# An antibody Fv against a Tieghemiomyces parasiticus protein

A histidine, the only one in the target sequence, sits on a strand in the middle of the binding site. Around it lie a partly hydrophobic helix, neighbouring strands and an acidic loop. The target is the ribosomal protein/NADH dehydrogenase domain-containing protein of Tieghemiomyces parasiticus. Every structure and binding effect described here is predicted by computation, not measured.

Target sequence: MSLPLRVQKVVKNLITGPGAVALPKRVAEIAVQFPKKGGNITAKQFAETIVPRLQFSNPQVHFSVGRLGTGWDEGINVVFDDATQANIPVGDGNLEEVYKNFTEAVAEGPAPST

Starting Fv: VH: DVQLQESGPSLVKPSQTLSLTCSVTGDIIYYNYWSWIRKFPGNRLEYMGYVYYVFMTYYNPSLKSRISITRDTSKNQYYLDLNSVTTEDTATYYCANIPGAYWGQGTLVTVSA VL: DIVLTQSPATLSVTPGNSVSLSCRASQSISSRLHWYQQKSHESPRLLIKYGKLLESGIPSRFRGRGRGTRFRLSINSVETEDFGMYFCQQTDNYHRTFGGGTKLEIK

Backbone model:
């Protein structure tokens, strides 16, 4: 059984490029939040291009994309499996810079307790 | 503010297919895992499965030969089909984002001759 | 399958007193455990994500704790609006199992 051609193209876009990676096992949730108006275009680009690839490769991670007012800070929010959190602000950075900061944040994780 | 609403028949005869629709409105949460859950008489919750994107699904093994969960992105809807129902499938059916705050109101489906 | 066992099955309490509900997982689920409240004729309401993260809009008298296989939901000074069913749910695997529930009722 073959998928329709349009679906085949969608799958190819999901398995290649930034975001088509396995996340560390300790990542539990990713929430991308941006304002309703005058929103940062980079956060929207992250949600539209990076998140689908991450979801496809990491079905155990919960994802949400939404507007502010849901208890999340603006930007990329990560919840780890020990319930600690990180926020990657988007600021005026471009998608490549934000993705790099995101990958560094999930690789390092929260500092251990002393 | 996202709203989910289940729709479909409230009465289905044994051996028929139970078909439900979940409609999503409001601020849209793209690329989420949309789930079906049911609550039996006696307050037991059962996770039935999810659909993600075009072909990624998970089905509860106890249902896998009878269940189909599909999505129509152009209508912002997703669907539950449960084949060959019996009276044991009588339950309130919910669509939801799991883990999450977005649940439909639930629809009671009775399977009776 | 990951089995979640909630105890007690029923908990009777006088408003104003504090209670603690338990959820035990058959294997470690790290902190991937969530708590819901469901009142009669309502949909489940998410209270706590990931063992201890209080959902926006949920009163601070609700507190979650635990990691691994043992989790607890505490309610300080129970109010009349708190009576109902409480469910735990895990998301450590695709099955996303629910516990059997604890009924919180007035004593």
């Amino acid at each position: 059984m073959s998928l329709p051609l349009r679906v085949q193209k969608v799958v190819k876009n999901l398995i290649t490029g930034p975001g088509a990676v396995a996340l560390p096992k300790r990542v539990a949730e990713i929430a991308v939040q941006f304002p309703k108006k005058g929103g940062n275009i980079t956060a929207k680009q992250f949600a539209e291009t990076i998140v689908p690839r991450l979801q496809f490769s990491n079905p155990q991670v919960h994802f949400s994309v939404g507007r502010l007012g849901t208890g999340w800070d603006e930007g990329i929010n990560v919840v780890f499996d020990d319930a600690t959190q990180a926020n990657i602000p988007v600021g005026d950075g471009n998608l490549e810079e934000v993705y790099k900061n995101f990958t560094e944040a999930v690789a390092e994780g929260p500092a251990p307790s002393t | 503010d996202v709203q989910l609403q289940e729709s479909g028949p409230s009465l289905v005869k044994p051996s028929q297919t139970l078909s439900l629709t979940c409609s999503v409105t409001g601020d849209i949460i793209y690329y989420n895992y949309w789930s079906w859950i049911r609550k039996f008489p006696g307050n037991r919750l059962e996770y039935m499965g999810y659909v993600y994107y075009v072909f990624m699904t998970y089905y509860n093994p106890s249902l896998k030969s009878r269940i189909s969960i599909t999505r129509d992105t152009s209508k912002n809807q997703y669907y539950l089909d449960l084949n060959s129902v019996t009276t044991e499938d009588t339950a309130t059916y919910y669509c939801a984002n799991i883990p999450g705050a977005y649940w439909g109101q639930g629809t009671l489906v009775t399977v009776s001759a | 399958d990951i089995v979640l066992t909630q105890s007690p099955a029923t908990l009777s309490v006088t408003p104003g007193n504090s209670v603690s509900l338990s959820c035990r997982a058959s294997q470690s689920i790290s902190s991937r455990l969530h708590w819901y409240q469901q009142k009669s004729h309502e949909s489940p309401r998410l209270l706590i994500k990931y063992g201890k993260l209080l959902e926006s809009g949920i009163p601070s008298r609700f507190r979650g704790r635990g990691r691994g296989t043992r989790f607890r939901l505490s309610i300080n000074s129970v109010e009349t609006e708190d009576f109902g069913m409480y469910f735990c749910q895990q998301t450590d695997n695709y099955h996303r199992t629910f516990g059997g529930g604890t009924k919180l009722e007035i004593k």

Binder residues are marked VH or VL, and unmarked residues belong to the target. Numbering runs sequentially along each chain and follows no antibody scheme. Each variant is built on, and compared with, the best design so far, called the reference.

## The helix face and neighbouring strands

Variant 1 combines VH Y53L in CDR-H2 with VL K52R in CDR-L2. In the starting design, VH Tyr53 rests on Val10 and Leu14, and VL Lys52 on Ala83. The modelled interaction gets stronger, and this variant becomes the reference. VH Leu53 lies against Pro52 and Gln55, while VL Arg52 keeps Ala83 and adds a hydrogen bond to the Asp82 backbone. A better fit on the helix or the added bond could explain the gain.

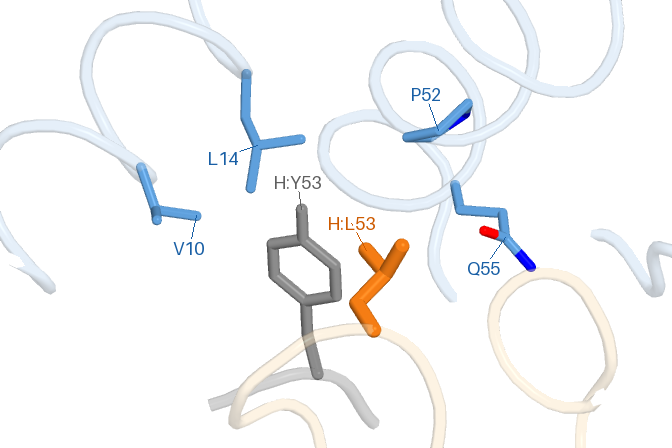
VH Y53L near Val10, Leu14, Pro52 and Gln55, with the old side chain gray, the new one orange and target residues blue. Dashes in these pictures mark polar contacts in a single prediction; the text counts only contacts that most of the models share.

Variant 2 carries VH I98F in CDR-H3 and VL Y50R in CDR-L2. The VH Ile98 backbone hydrogen-bonds to His62, and VL Tyr50 covers Ala28, Glu29 and Val79, with a hydrogen bond to Glu29. Predicted binding is greatly reduced. The variant cannot be placed reliably on the target, so contacts offer no explanation.

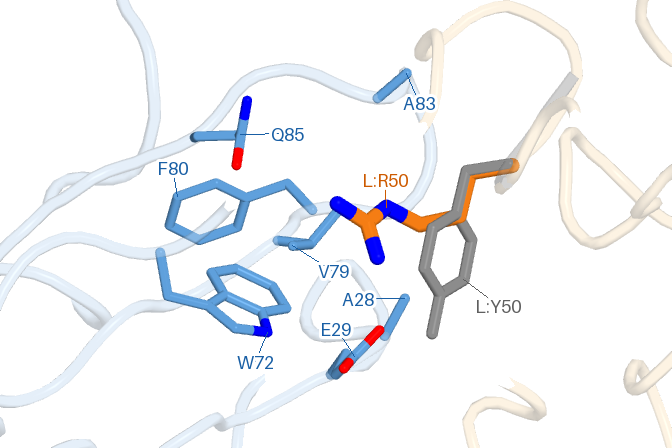
VL Y50R laid onto the earlier pose, beside Ala28, Glu29 and Val79.

Variant 3 pairs VH Y52A with VL Y94D in CDR-L3. VH Tyr52 leans on Gln55, and VL Tyr94 on Pro59 and Gln60. The pair is predicted to be neutral and is not kept. VH Ala52 only grazes Gln55, as VL Asp94 does Pro59, but VH Met56 now reaches both target residues and may compensate.

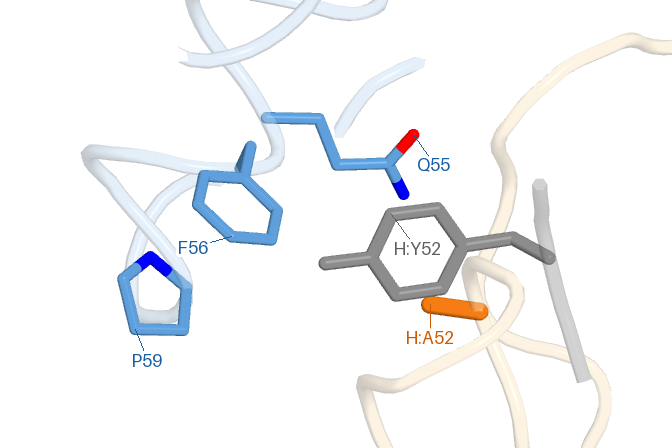
VH Y52A beside Gln55, Phe56 and Pro59.

Variant 4 introduces VH Y33L in CDR-H1 and VL R32M in CDR-L1. VH Tyr33 touches Gln55 and Phe63, while VL Arg32 meets Ala28 and hydrogen-bonds to the backbones of Lys25 and Val27. The result is a predicted loss. VH Leu33 scarcely reaches Gln55 and Pro59, and VL Met32 retains only Ala28. Methionine cannot donate arginine's side-chain hydrogen bonds, although the missing aromatic ring may also matter.

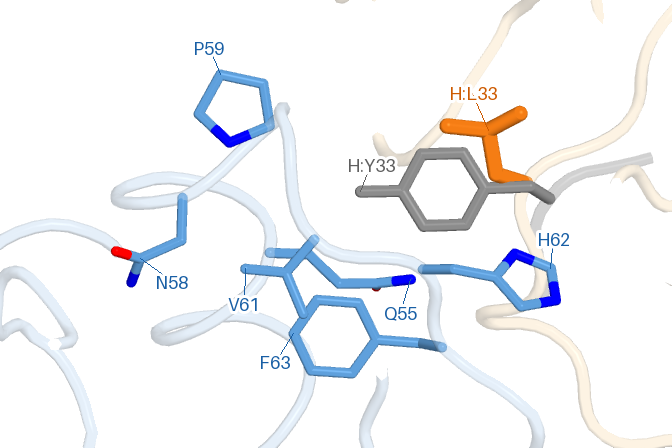
VH Y33L with Gln55, Pro59, His62 and Phe63.

Variant 5 makes two CDR-H2 substitutions, VH Y52N and VH V54I, where the tyrosine contacts Gln55 and the valine Val10. Predicted binding is improved, and both are carried forward. VH Ile54 settles against Pro52, Gln55 and Phe56, whereas VH Asn52 just brushes Gln55. Hydrophobic packing on the helix plausibly outweighs the contacts lost elsewhere, including a backbone hydrogen bond from VH Tyr31 to Gln55, but neither substitution is tested alone.

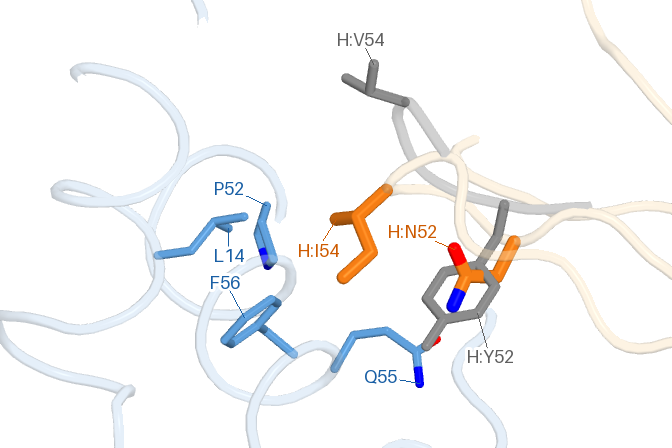
VH V54I and VH Y52N near Pro52, Gln55 and Phe56, with the old binder laid onto the new pose.

## The His62 strand and the acidic loop

Variant 6 combines VH N32S, VH Y33F and VH L53N. In the reference, VH Asn32 skims Phe63 to Val65, VH Tyr33 lies on His62, and VH Leu53 meets Pro52 and Gln55. Predicted binding is essentially unchanged, so the reference stays. VH Ser32 hydrogen-bonds to His62 and the Phe63 backbone, and VH Phe33 covers Val61 and His62. VH Asn53 nearly leaves the helix, which may cancel what is gained on the strand.

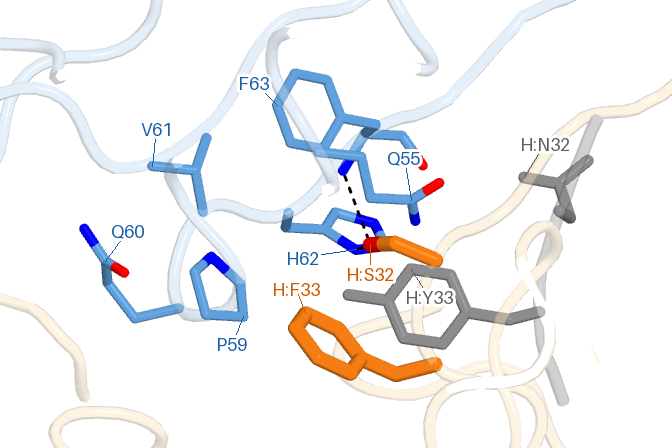
VH Y33F and VH N32S along Val61, His62 and Phe63, with the old binder laid onto the new pose.

Variant 7 carries VH I29H in CDR-H1 and VL S31M in CDR-L1. VH Ile29 touches Phe34 and Arg67. VL Ser31 sits against Asp82 and hydrogen-bonds to the Asp81 backbone through both its own backbone and its hydroxyl. The modelled interaction gets much weaker. No dependable bound structure emerges, leaving the cause open.

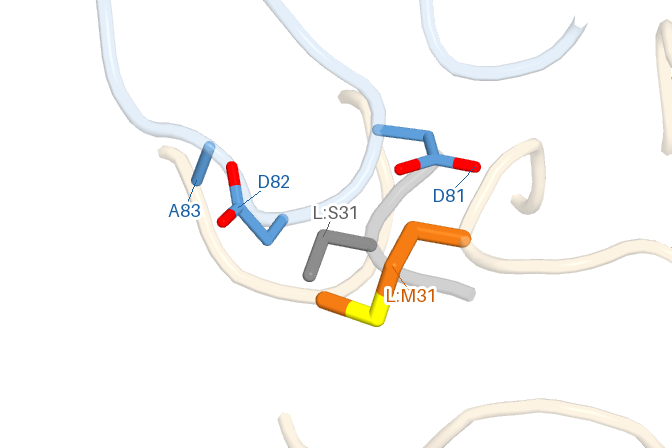
VL S31M beside Asp81, Asp82 and Ala83.

Variant 8 replaces the same two residues through VH I29M and VL S31Y, and adds VH Y102R at a CDR-H3 tyrosine that grazes Thr70. The combination is predicted to be strongly deleterious. VL Tyr31 touches Asp81 and Asp82 without serine's hydrogen bonds, VH Met29 only brushes Val65, and VH Arg102 finds no lasting partner. The bulky ring may keep CDR-L1 from pairing with the loop, though the VH losses could contribute.

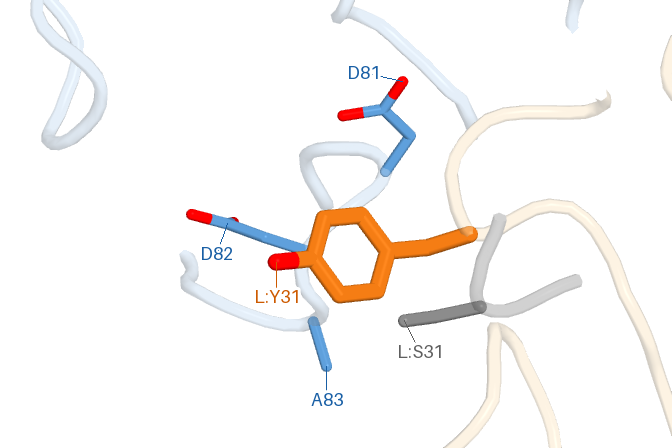
VL S31Y at the loop around Asp81 and Asp82.

Variant 9 joins VH N52Q to VL S31F, replacing the asparagine that skims Gln55 and the serine bonded to Asp81. A large predicted loss follows. VH Gln52 makes fuller contact with Gln55, but VH Ile54 loses Phe56, and VL Phe31 rests on Asp81 with no hydrogen bond. Three large side chains at VL 31 now coincide with large losses, suggesting that backbone pairing here leaves little room.

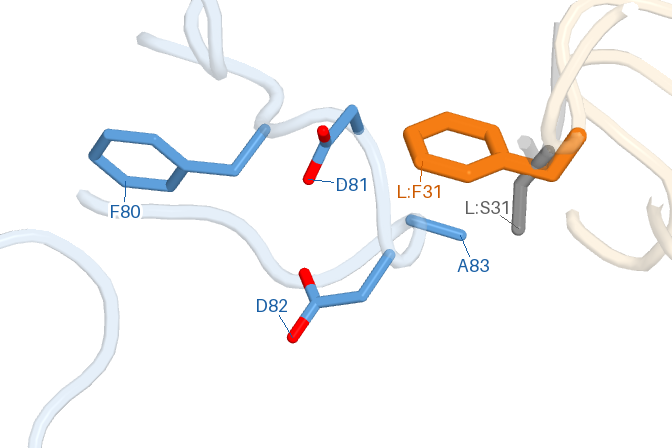
VL S31F beside Phe80, Asp81, Asp82 and Ala83.

Variant 10 introduces VH Y31W, VH Y33E and VL S30K. The original residues contact Val65, His62 and Asp81, respectively. Together the substitutions are predicted to boost binding, and all three enter the reference. VH Trp31 extends to Ala47 and Glu48 and pairs its backbone with that of Val65. VH Glu33 hydrogen-bonds to His62, as VL Arg96 now does too, and VH Leu53 reaches Phe63. VL Lys30 stays on Asp81 without a salt bridge. The broader ring, the histidine's polar partners and a positive charge near the acidic loop may each help.

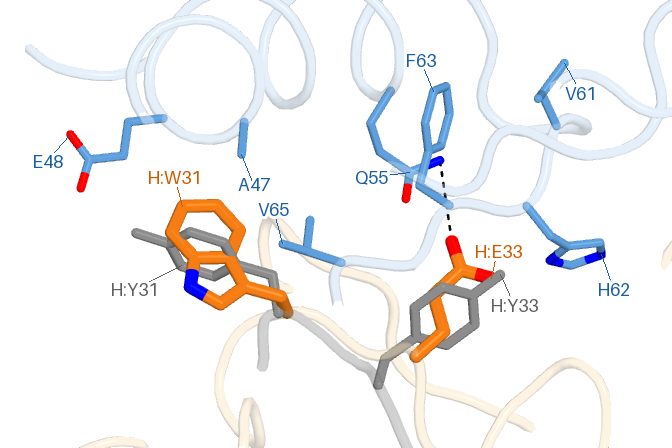
VH Y31W and VH Y33E with Ala47, Glu48, His62 and Val65.

## The Lys25 to Glu29 stretch and the surrounding rim

Variant 11 combines VH I98R, VL L53Y and VL Y94N. VH Ile98 lies against His62, VL Leu53 against Ala83 and Gln85, and VL Tyr94 against Pro59 and Gln60. Predicted binding is sharply reduced. VH Arg98 forms a salt bridge with Glu29, and VL Tyr53 hydrogen-bonds to the Ala83 backbone. However, VL Lys49 loses its own bridge to Glu29, VL Arg32 loses its Lys25 bond and Asp81 packing, and VL Asn94 disengages. The new polar contacts seem to come at the expense of established ones.

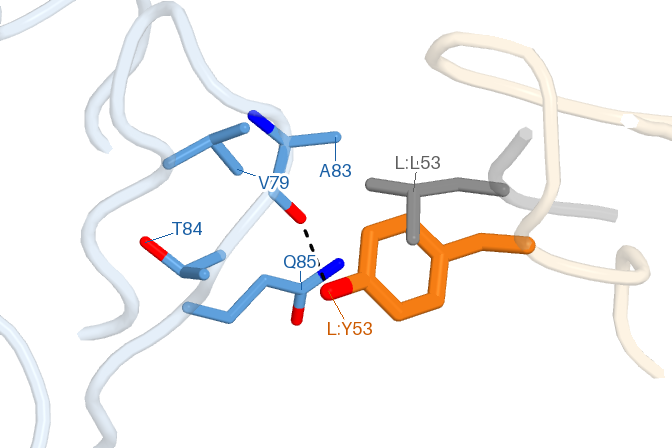
VL L53Y near Val79, Ala83, Thr84 and Gln85.

Variant 12 carries VH F55G in CDR-H2 and VL T91S in CDR-L3, at positions with no persistent target contact. The pair is predicted to diminish binding. Neither new residue engages the target, yet VH Trp31 loses Ala47 and Glu48. The effect is presumably indirect, perhaps because glycine loosens CDR-H2.

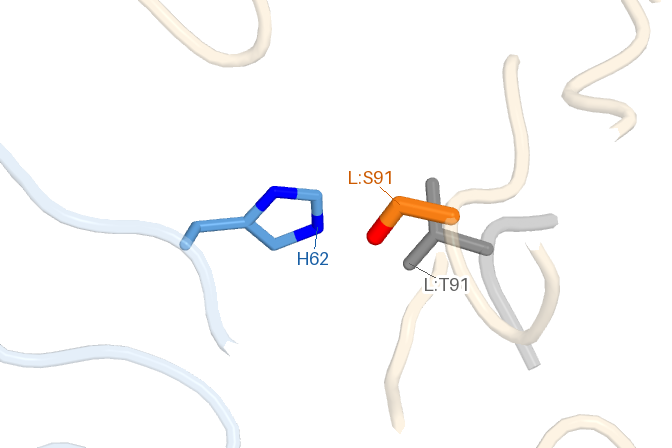
VL T91S shown with His62.

Variant 13 pairs VL T91S with VL S31A, where the serine touches Asp82 and shares a backbone hydrogen bond with Asp81. The modelled interaction stays about as strong, and the reference is retained. VL Ala31 preserves both contacts, so small size appears to matter more than the hydroxyl. VL Ser91 again has no stable contact, and its apparent tolerance here points tentatively to VH F55G as the cause of the previous loss.

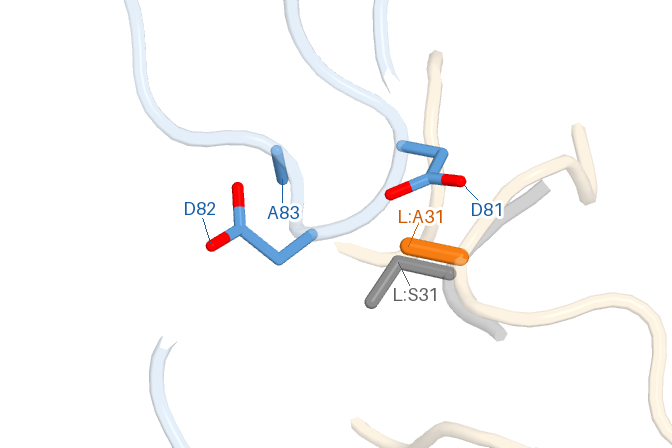
VL S31A next to Asp81, Asp82 and Ala83.

Variant 14 makes the substitutions VH E33M and VL K49T. VH Glu33 hydrogen-bonds to His62, and the framework residue VL Lys49 forms a salt bridge with Glu29. This is predicted to be deleterious. VH Met33 still touches His62 but loses the bond, and VL Thr49 makes no regular contact. Either missing polar interaction could account for the decline.

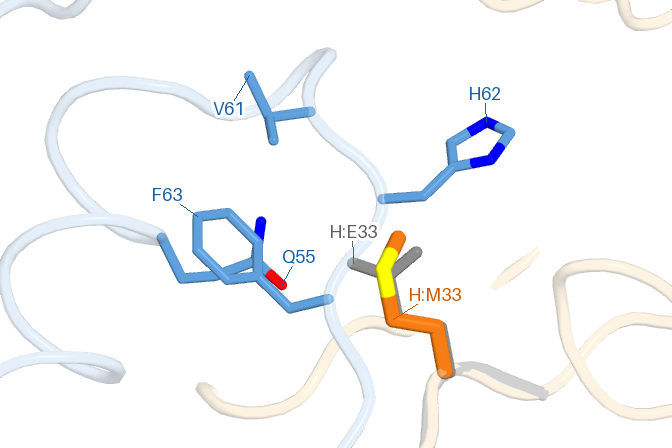
VH E33M beside Gln55, Val61, His62 and Phe63.

Variant 15 combines VL R32T and VL L53F. In this reference, VL Arg32 touches Ala28, hydrogen-bonds to the Lys25 backbone and forms a salt bridge with Asp81, while VL Leu53 spans Ala83 and Gln85. The predicted loss is large. VL Thr32 merely rests on Asp81, and VL Phe53 keeps only Ala83. Threonine lacks the reach and charge to link the two target loops, which probably explains part of the result.

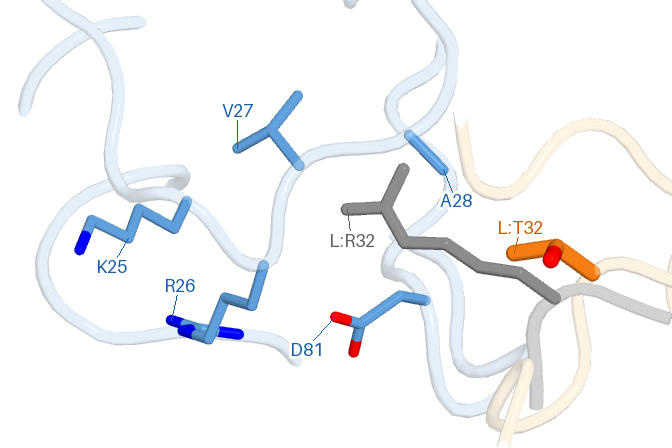
VL R32T among Lys25, Val27, Ala28 and Asp81.

Variant 16 carries VH L53M, VH Y58N and VL R32F. VH Leu53 contacts Phe63, VH Tyr58 has no consistent target partner, and VL Arg32 links Lys25, Ala28 and Asp81. The modelled interaction gets far weaker. VH Met53 shifts to Val51 and Gln55, and VL Phe32 covers Ala28 and Asp81 without arginine's polar bonds. As in variant 15, VH Trp31 loses its backbone bond to Val65. Packing alone appears insufficient at VL 32, although no variant isolates that position.

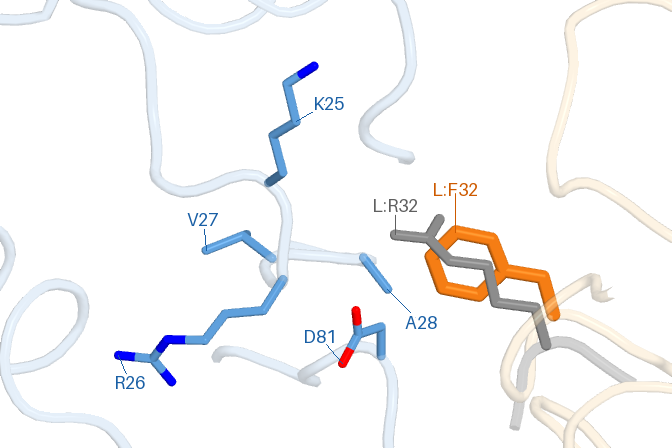
VL R32F with Lys25, Val27, Ala28 and Asp81.

## The interface as a whole

Variant 10 is the best design overall, with a confidently modelled interface and predicted binding greatly improved over the start. It carries VH Y31W, Y33E, Y52N, Y53L and V54I, together with VL S30K and K52R.

Final Fv: VH: DVQLQESGPSLVKPSQTLSLTCSVTGDIIYWNEWSWIRKFPGNRLEYMGYVNLIFMTYYNPSLKSRISITRDTSKNQYYLDLNSVTTEDTATYYCANIPGAYWGQGTLVTVSA VL: DIVLTQSPATLSVTPGNSVSLSCRASQSIKSRLHWYQQKSHESPRLLIKYGRLLESGIPSRFRGRGRGTRFRLSINSVETEDFGMYFCQQTDNYHRTFGGGTKLEIK

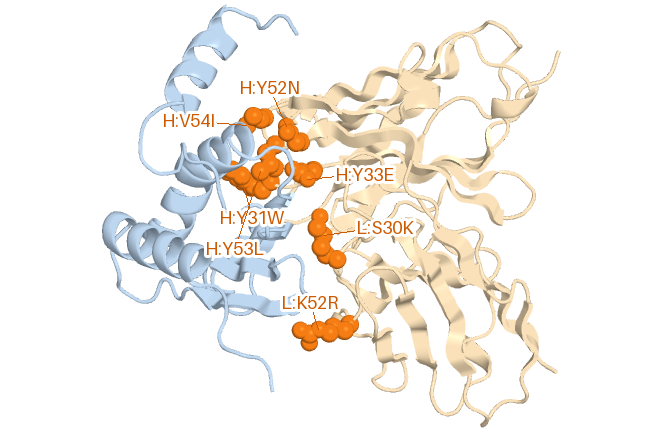
The final complex, with the target pale blue, the binder pale orange and side chains that differ from the start as orange spheres.

Because substitutions always come in groups, preferences at single positions remain inferences. On VH, the predictions favor a broad aromatic at 31 across Ala47, Glu48 and Val65, a hydrogen-bond partner for His62 at 33, and aliphatic side chains at 53 and 54 against Phe63 and the Pro52 to Phe56 helix face. They also favor keeping VH Ile98 beside His62.

On VL, they favor serine or alanine at 31 for backbone pairing with Asp81, arginine at 32 between Lys25 and Asp81, and Lys49 and Tyr50 as partners for Glu29, with VL Arg52 and VL Leu53 covering Ala83. They disfavor bulk at VL 31, uncharged residues at VL 32, aromatics at VL 53 and glycine at VH 55, as well as new charged contacts that displace existing ones.